Scientist: How does a small protein grip a surface made largely of loops, where charged side chains and exposed backbone are already content in water? That is the problem at this site on a dinitrogenase iron-molybdenum cofactor biosynthesis domain-containing protein.

The target sequence is: MKIIVPVSDNTDDSNVDPSLSRAPYYMVYDSETGASESISNSAKDSPSGAGVKAAQTIVDAGAEVLLTVRCGDRAYNVLNGAGIKIMSASPGKAKDNIDAYLKGNLSELDTIHEGHHHGAN

The starting minibinder, 68 residues long, is: SEPPSSIETIPYETLEELRDRIYDALREAMRNGEEPEYVRVVAPSTGKVYTFTWEQALEILDRLDDEQ

The predicted pose of the binder on its target:
């Protein structure tokens, strides 16, 4: 299973980044091998549509699960349309969040990106 | 200063100039494993200080990333 996390640098002990679209890197973790790698996020420099471009990068990386603090509506639609499960990450190390996910300790991210709740307006 | 009732009360152009400072503040707090209740940033063009809740700061980044 490939798990992807927006991260602030390209090291094994990188922290979860607050922005899906502007994170400089994504950590790709393979739960079958225990291997991880970081890929660059080219969308972070986009003047517009960064969320959709970032979502496409995540889809193209073959991710099955995304762990993120927030996700914009347009990015969410792309990721959900591709069948990617989106889980709520907490501040701290990306690897700690991956471990929490594998233990079943993370919740799904809300679709309206307002801190784990789903508002109907 | 206190946070606004909604980020929609703030002009989009103002939110746009605050983007990088909000992002840097959130990234630094998260690097330390922290989620502060408030984020305080200064607008480069005016020197005006803005205060947002943590949730509002995240919402601003999402809104700016969703616009064309």
């Amino acid at each position: 299973m490939k798990i992807i996390v927006p991260v602030s640098d390209n090291t094994d002990d990188s922290n979860v980044d607050p922005s899906l679209s502007r994170a400089p890197y994504y950590m790709v973790y393979d739960s079958e091998t225990g291997a991880s790698e970081s890929i660059s996020n080219s969308a972070k420099d986009s003047p517009s549509g960064a969320g959709v471009k970032a979502a496409q990068t995540i889809v193209d990386a073959g991710a099955e699960v995304l762990l993120t603090v927030r996700c914009g509506d347009r990015a969410y639609n792309v990721l959900n349309g591709a069948g990617i499960k989106i889980m709520s990450a907490s501040p701290g190390k990306a690897k700690d969040n991956i471990d929490a996910y594998l233990k079943g300790n993370l919740s799904e991210l809300d679709t309206i990106h307002e801190g784990h709740h789903h508002g109907a307006n | 200063s206190e946070p606004p009732s909604s980020i929609e009360t703030i002009p989009y152009e103002t939110l746009e100039e605050l983007r990088d400072r909000i992002y840097d503040a959130l990234r630094e707090a998260m690097r330390n494993g922290e989620e502060p209740e408030y984020v305080r940033v200064v607008a480069p063009s005016t020197g005006k200080v803005y205060t947002f809740t943590w949730e509002q700061a995240l919402e601003i980044l999402d809104r700016l990333d969703d616009e064309q």

Colleague: Every structure here is a prediction, and every effect on binding is a computed judgment of the modelled interface, not a measurement. The starting design has no reliable placement on the target.

Scientist: Take D65I, in the binder's second helix. What does it do, given that Asp65 has no known partner?

Colleague: The mutant is inferior by the score. It also lacks a dependable pose, so contacts cannot say why.

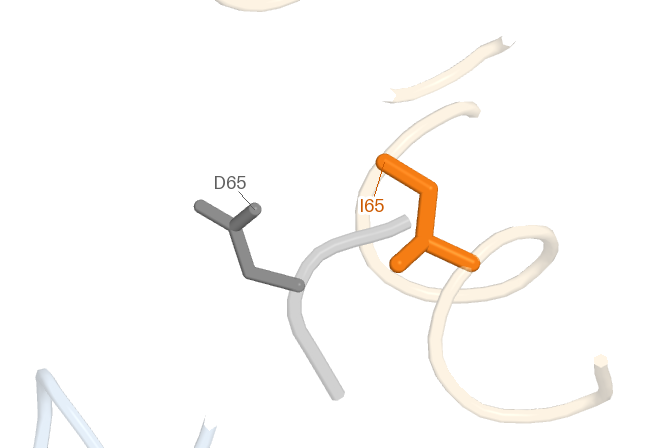
D65I, with the old binder laid onto the new pose and the old side chain gray, the new orange, and no target residue (blue in these close-ups) near enough to draw. Only one of the repeated predictions is pictured each time, with dashes for its possible hydrogen bonds; the description keeps to bonds found in a majority of the models.

Scientist: And I10V, which trims a methyl group from a binder loop residue with no assignable contacts?

Colleague: That one is superior by the score and becomes the parent sequence. The binder now settles onto the target, yet Val10 makes no consistent contact, so the benefit is presumably indirect.

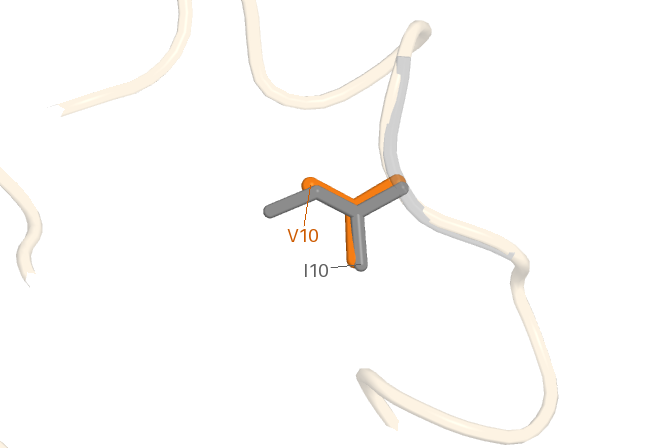
I10V, with no target residue close enough to be drawn.

Scientist: What about D65I in this background, where Asp65 rests against the target's Ser21 and Arg22?

Colleague: By the score it is far inferior, and the pose becomes uncertain. A carboxylate probably suits that serine and arginine better than a hydrocarbon does.

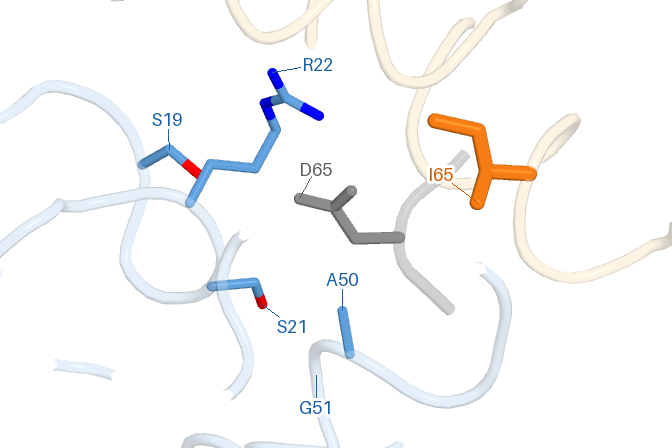
D65I laid onto the earlier design's pose, with target Ser19, Ser21, Arg22, Ala50 and Gly51.

Scientist: The binder's Glu35, in a loop, only grazes the target's Pro91. How does E35D fare?

Colleague: It comes out inferior by the score, with no trustworthy placement. The charge is unchanged, and so faint a contact doesn't explain the loss.

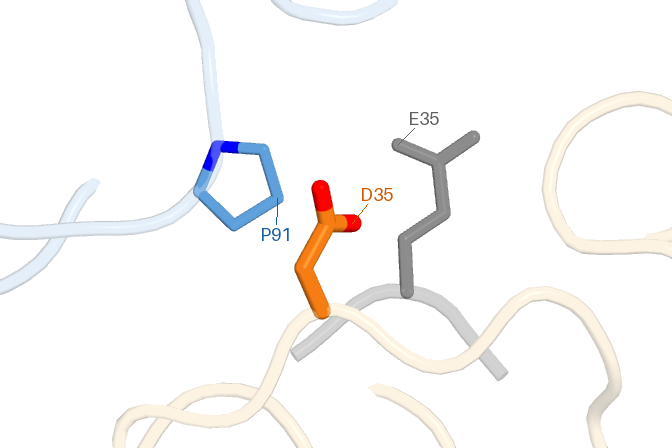
E35D beside target Pro91.

Scientist: Its neighbor Glu34 also brushes the target's Pro91. What if E34Q removes that charge?

Colleague: The score marks it inferior, and the binder's position is unresolved. The charge may help the binder's own loop, but that is a guess.

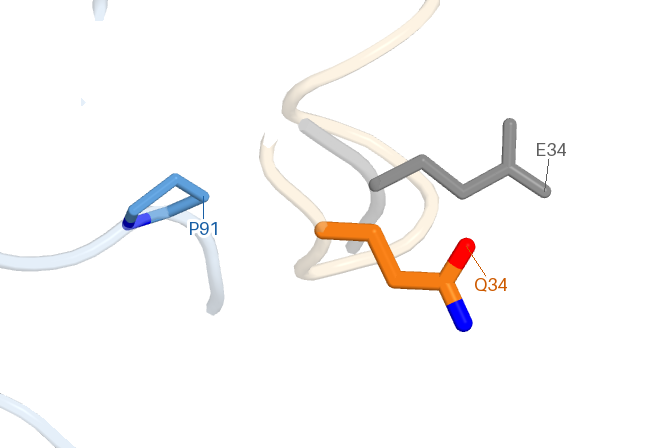
E34Q beside target Pro91.

Scientist: In the second helix, Asp62 lies against the target's Arg70 and Gly72 and forms a salt bridge with that arginine. What does D62A do?

Colleague: This mutant is far superior by the score and becomes the parent sequence, keeping Val10. Ala62 still touches Arg70. The binder's Leu61 now meets target Pro18 and Ser19, and its Met30 forms a backbone hydrogen bond with target Gly92. Binder Leu58 leaves Pro18 and binder Arg27 loses a salt bridge with target Asp17, but binder Arg19 also escapes the like charge of target Arg22. A small, helix-friendly side chain seems to permit better seating, worth more than the lost salt bridges.

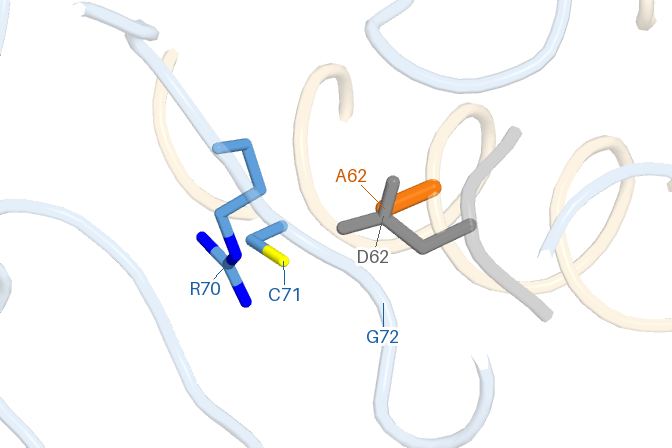
D62A with target Arg70, Cys71 and Gly72.

Scientist: Glu59, on the same helix, also leans on the target's Arg70. What about shortening it with E59D?

Colleague: The result is far inferior by the score. Asp59 gains a salt bridge with Arg70, but the binder's Ala62 loses touch with that arginine. The shorter acid may draw Arg70 out of its packed position, and aspartate is also less suited to helices.

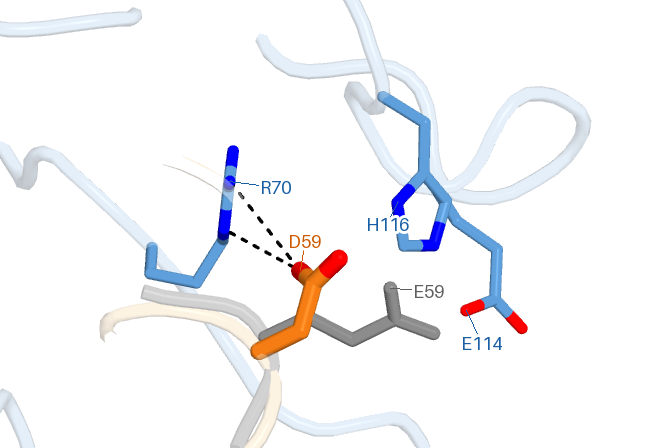
E59D with target Arg70, Glu114 and His116.

Scientist: Back in the binder's loop, Glu35 still skims the target's Pro91. How does E35M compare?

Colleague: It is inferior by the score, and by a wide margin. Met35 does nestle against Pro91, but the binder's Met30, Leu61 and Ala62 lose their respective links to target Gly92, Pro18 and Arg70. Binder Arg19 again approaches target Arg22. The peripheral gain apparently displaces the central contacts.

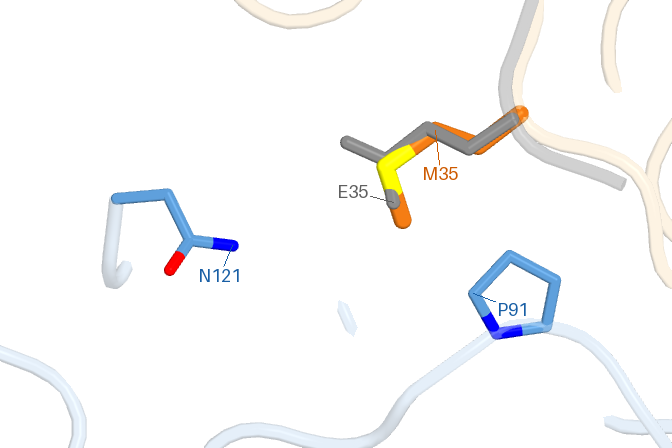
E35M with target Pro91 and Asn121.

Scientist: In the present parent sequence, Asp65 hydrogen-bonds to the target's Ser19 and both touches and pairs with its Arg22. What does D65I do here?

Colleague: The score rates it far inferior. Ile65 still touches Arg22 but can make neither polar bond. Binder Asp20 picks up a salt bridge with Arg22, while binder Leu61 and Ala62 lose their contacts. Isoleucine loses in every background tried, which suggests that position 65 needs its polar group.

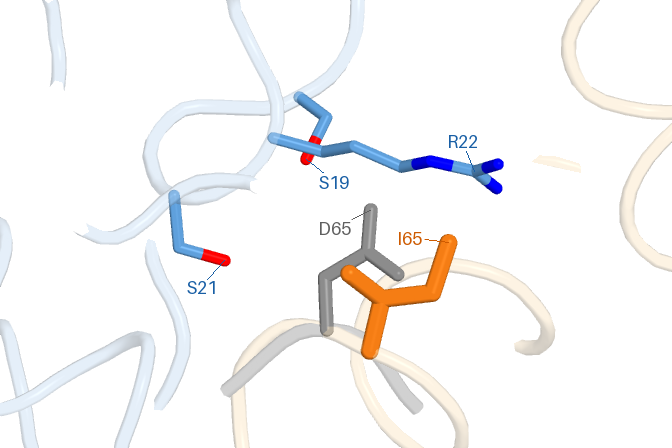
D65I with target Ser19, Ser21 and Arg22.

Scientist: Arg31, in the binder's first helix, makes only glancing contact with the target's Asn15. And R31N?

Colleague: Far inferior by the score. Asn31 hydrogen-bonds to target Ser8 and makes a backbone-mediated bond with Asn15. However, the binder's Leu61 and Ala62 disengage, and its Arg19 nears target Arg22. The new bonds may be satisfied only in a poorer overall pose.

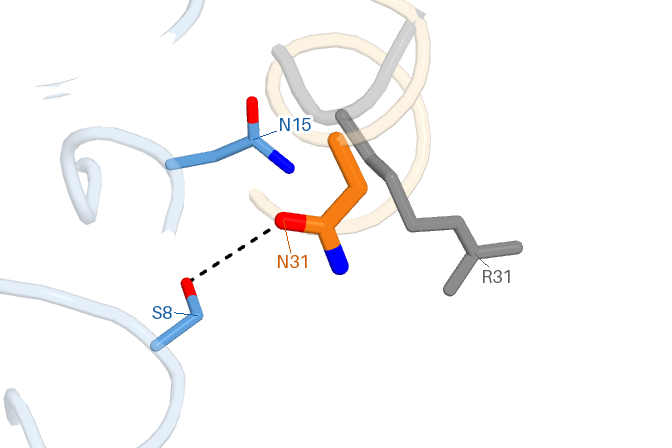
R31N with target Ser8 and Asn15.

Scientist: Arg63, in the second helix, has no lasting contact with the target. What happens with R63I?

Colleague: By the score, the mutant is greatly inferior. Ile63 finds no partner either, while binder Met30 loses target Val69 and Gly92, and binder Asp66 loses its backbone bond to target Gly51. Local contacts don't explain this; perhaps an exposed, beta-branched residue unsettles the helix.

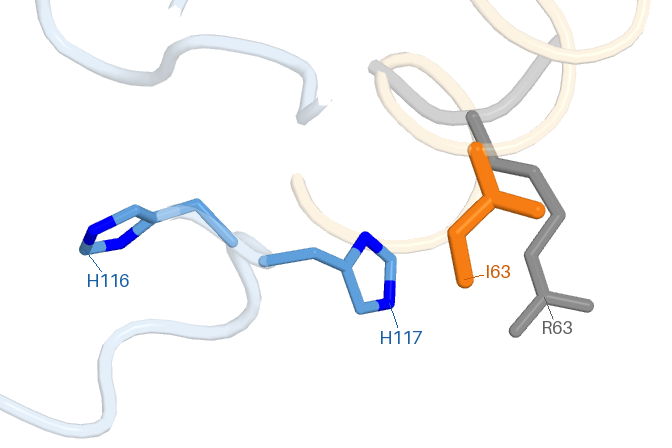
R63I with target His116 and His117.

Scientist: The first helix's Met30 touches the target's Val16, Asp17, Pro18, Val69 and Pro91, besides its backbone bond to Gly92. What about M30L?

Colleague: That substitution proves far inferior by the score. Leu30 reaches only the two prolines, and the binder's Leu61 and Ala62 lose their contacts. Methionine's long, flexible chain probably threads between these loops in a way branched leucine cannot.

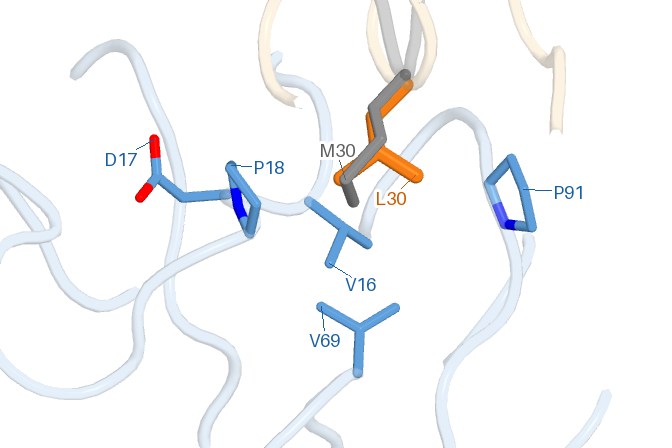
M30L with target Val16, Asp17, Pro18, Val69 and Pro91.

Scientist: Tyr23, on that helix too, hydrogen-bonds to the target's Asp17 and lies across Asp17, Pro18 and Ser19. How does Y23Q do?

Colleague: It is much inferior by the score. Gln23 keeps no stable contact, and the binder's Arg27, Met30 and Leu61 let go of target Ser8, Gly92 and Pro18, respectively. An amide can donate a hydrogen bond, but probably cannot replace a ring's broad face against proline.

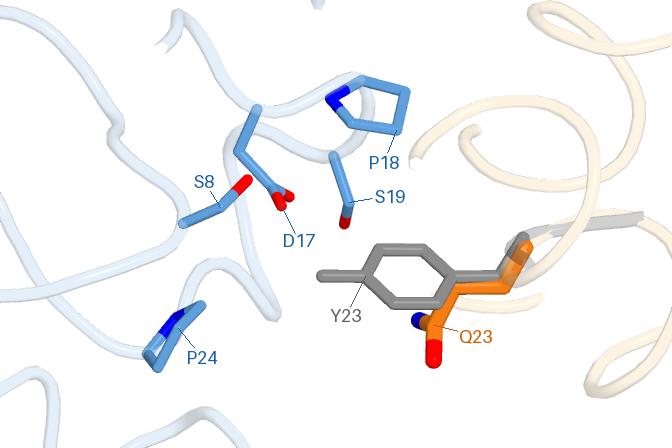
Y23Q with target Ser8, Asp17, Pro18, Ser19 and Pro24.

Scientist: The binder's Asp66 shares a backbone bond with target Gly51, touches Gly72 and Arg74, and hydrogen-bonds to the backbone of Asp73, Arg74 and Ala75. What does charge reversal by D66K do?

Colleague: The score finds it far inferior, and no credible pose remains. The aspartate appears to cap the start of a target helix, accepting hydrogen bonds from exposed backbone NH groups. Lysine cannot do that, and would bring positive charge near Arg74.

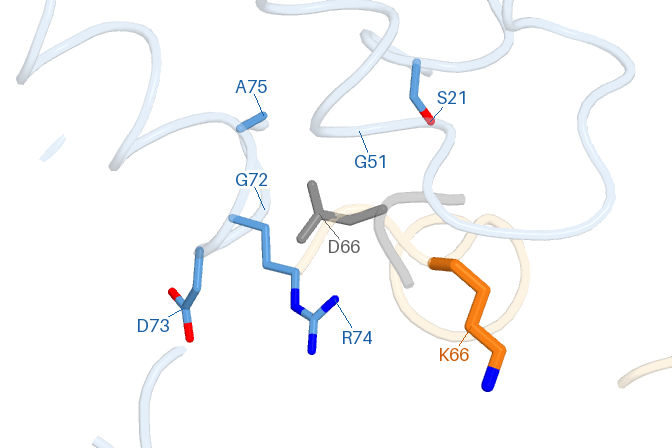
D66K with target Gly51, Gly72, Asp73, Arg74 and Ala75.

Scientist: What about Y23K, putting a cation where the binder's tyrosine meets target Asp17, Pro18 and Ser19?

Colleague: It is far inferior by the score. Lys23 only brushes target Pro18 and Arg22, and it is the binder's Arg27 that pairs with Asp17, while leaving target Ser8. Positive charge seems no substitute for the ring's fit.

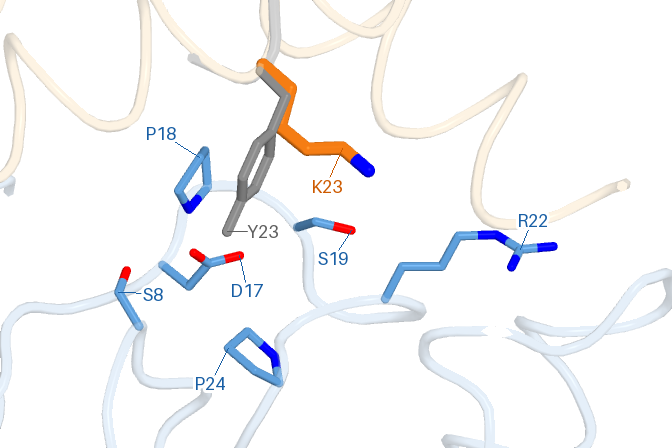
Y23K with target Asp17, Pro18, Ser19 and Arg22.

Scientist: And Y23N, with a short amide replacing that tyrosine against the target's Asp17 to Ser19 loop?

Colleague: This mutant is heavily inferior by the score and has no dependable placement. All three replacements lack both the ring and its hydroxyl, so the combination likely matters, though their shares can't be separated.

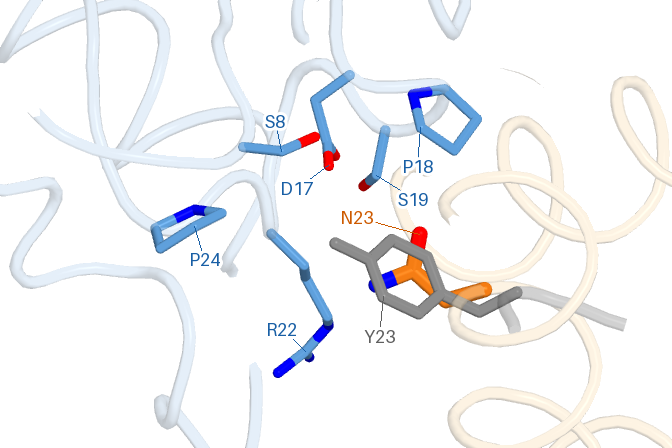
Y23N with target Asp17, Pro18, Ser19 and Arg22.

Scientist: Which design is best overall?

Colleague: The one carrying I10V and D62A. It is far superior to the start by the score, and its predicted interface is confident.

Its sequence is: SEPPSSIETVPYETLEELRDRIYDALREAMRNGEEPEYVRVVAPSTGKVYTFTWEQALEILARLDDEQ

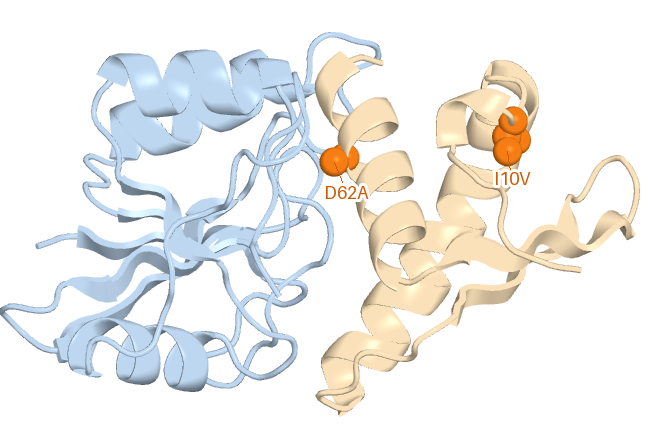
The final complex, with the target pale blue, the binder pale orange and side chains that differ from the start as orange spheres.

Scientist: So what does this target want from a binder?

Colleague: The predictions favor two helices gathered around the target's Pro18. On the first, they favor tyrosine at 23 over target Asp17 to Ser19, and flexible methionine at 30 reaching target Val69 and Pro91. Binder Leu26 and Arg27 also touch Pro18, with Arg27 pairing with target Asp9, though neither is varied here.

On the second helix, binder Leu61 covers target Pro18 and Ser19, while binder Glu55, Leu58, Glu59 and a small Ala62 surround target Arg70. Aspartates are favored at binder position 65, facing target Ser19 and Arg22, and at 66, capping the target helix at Asp73.

The predictions disfavor aspartate at binder positions 59 and 62 despite its salt bridges, isoleucine at 63 or 65, and lysine at 66. Many inferior mutants also bring binder Arg19 near target Arg22, although that may be a symptom of poor seating. Above all, they warn against gaining a contact at the rim at the expense of the packing around the target's Pro18 and Arg70.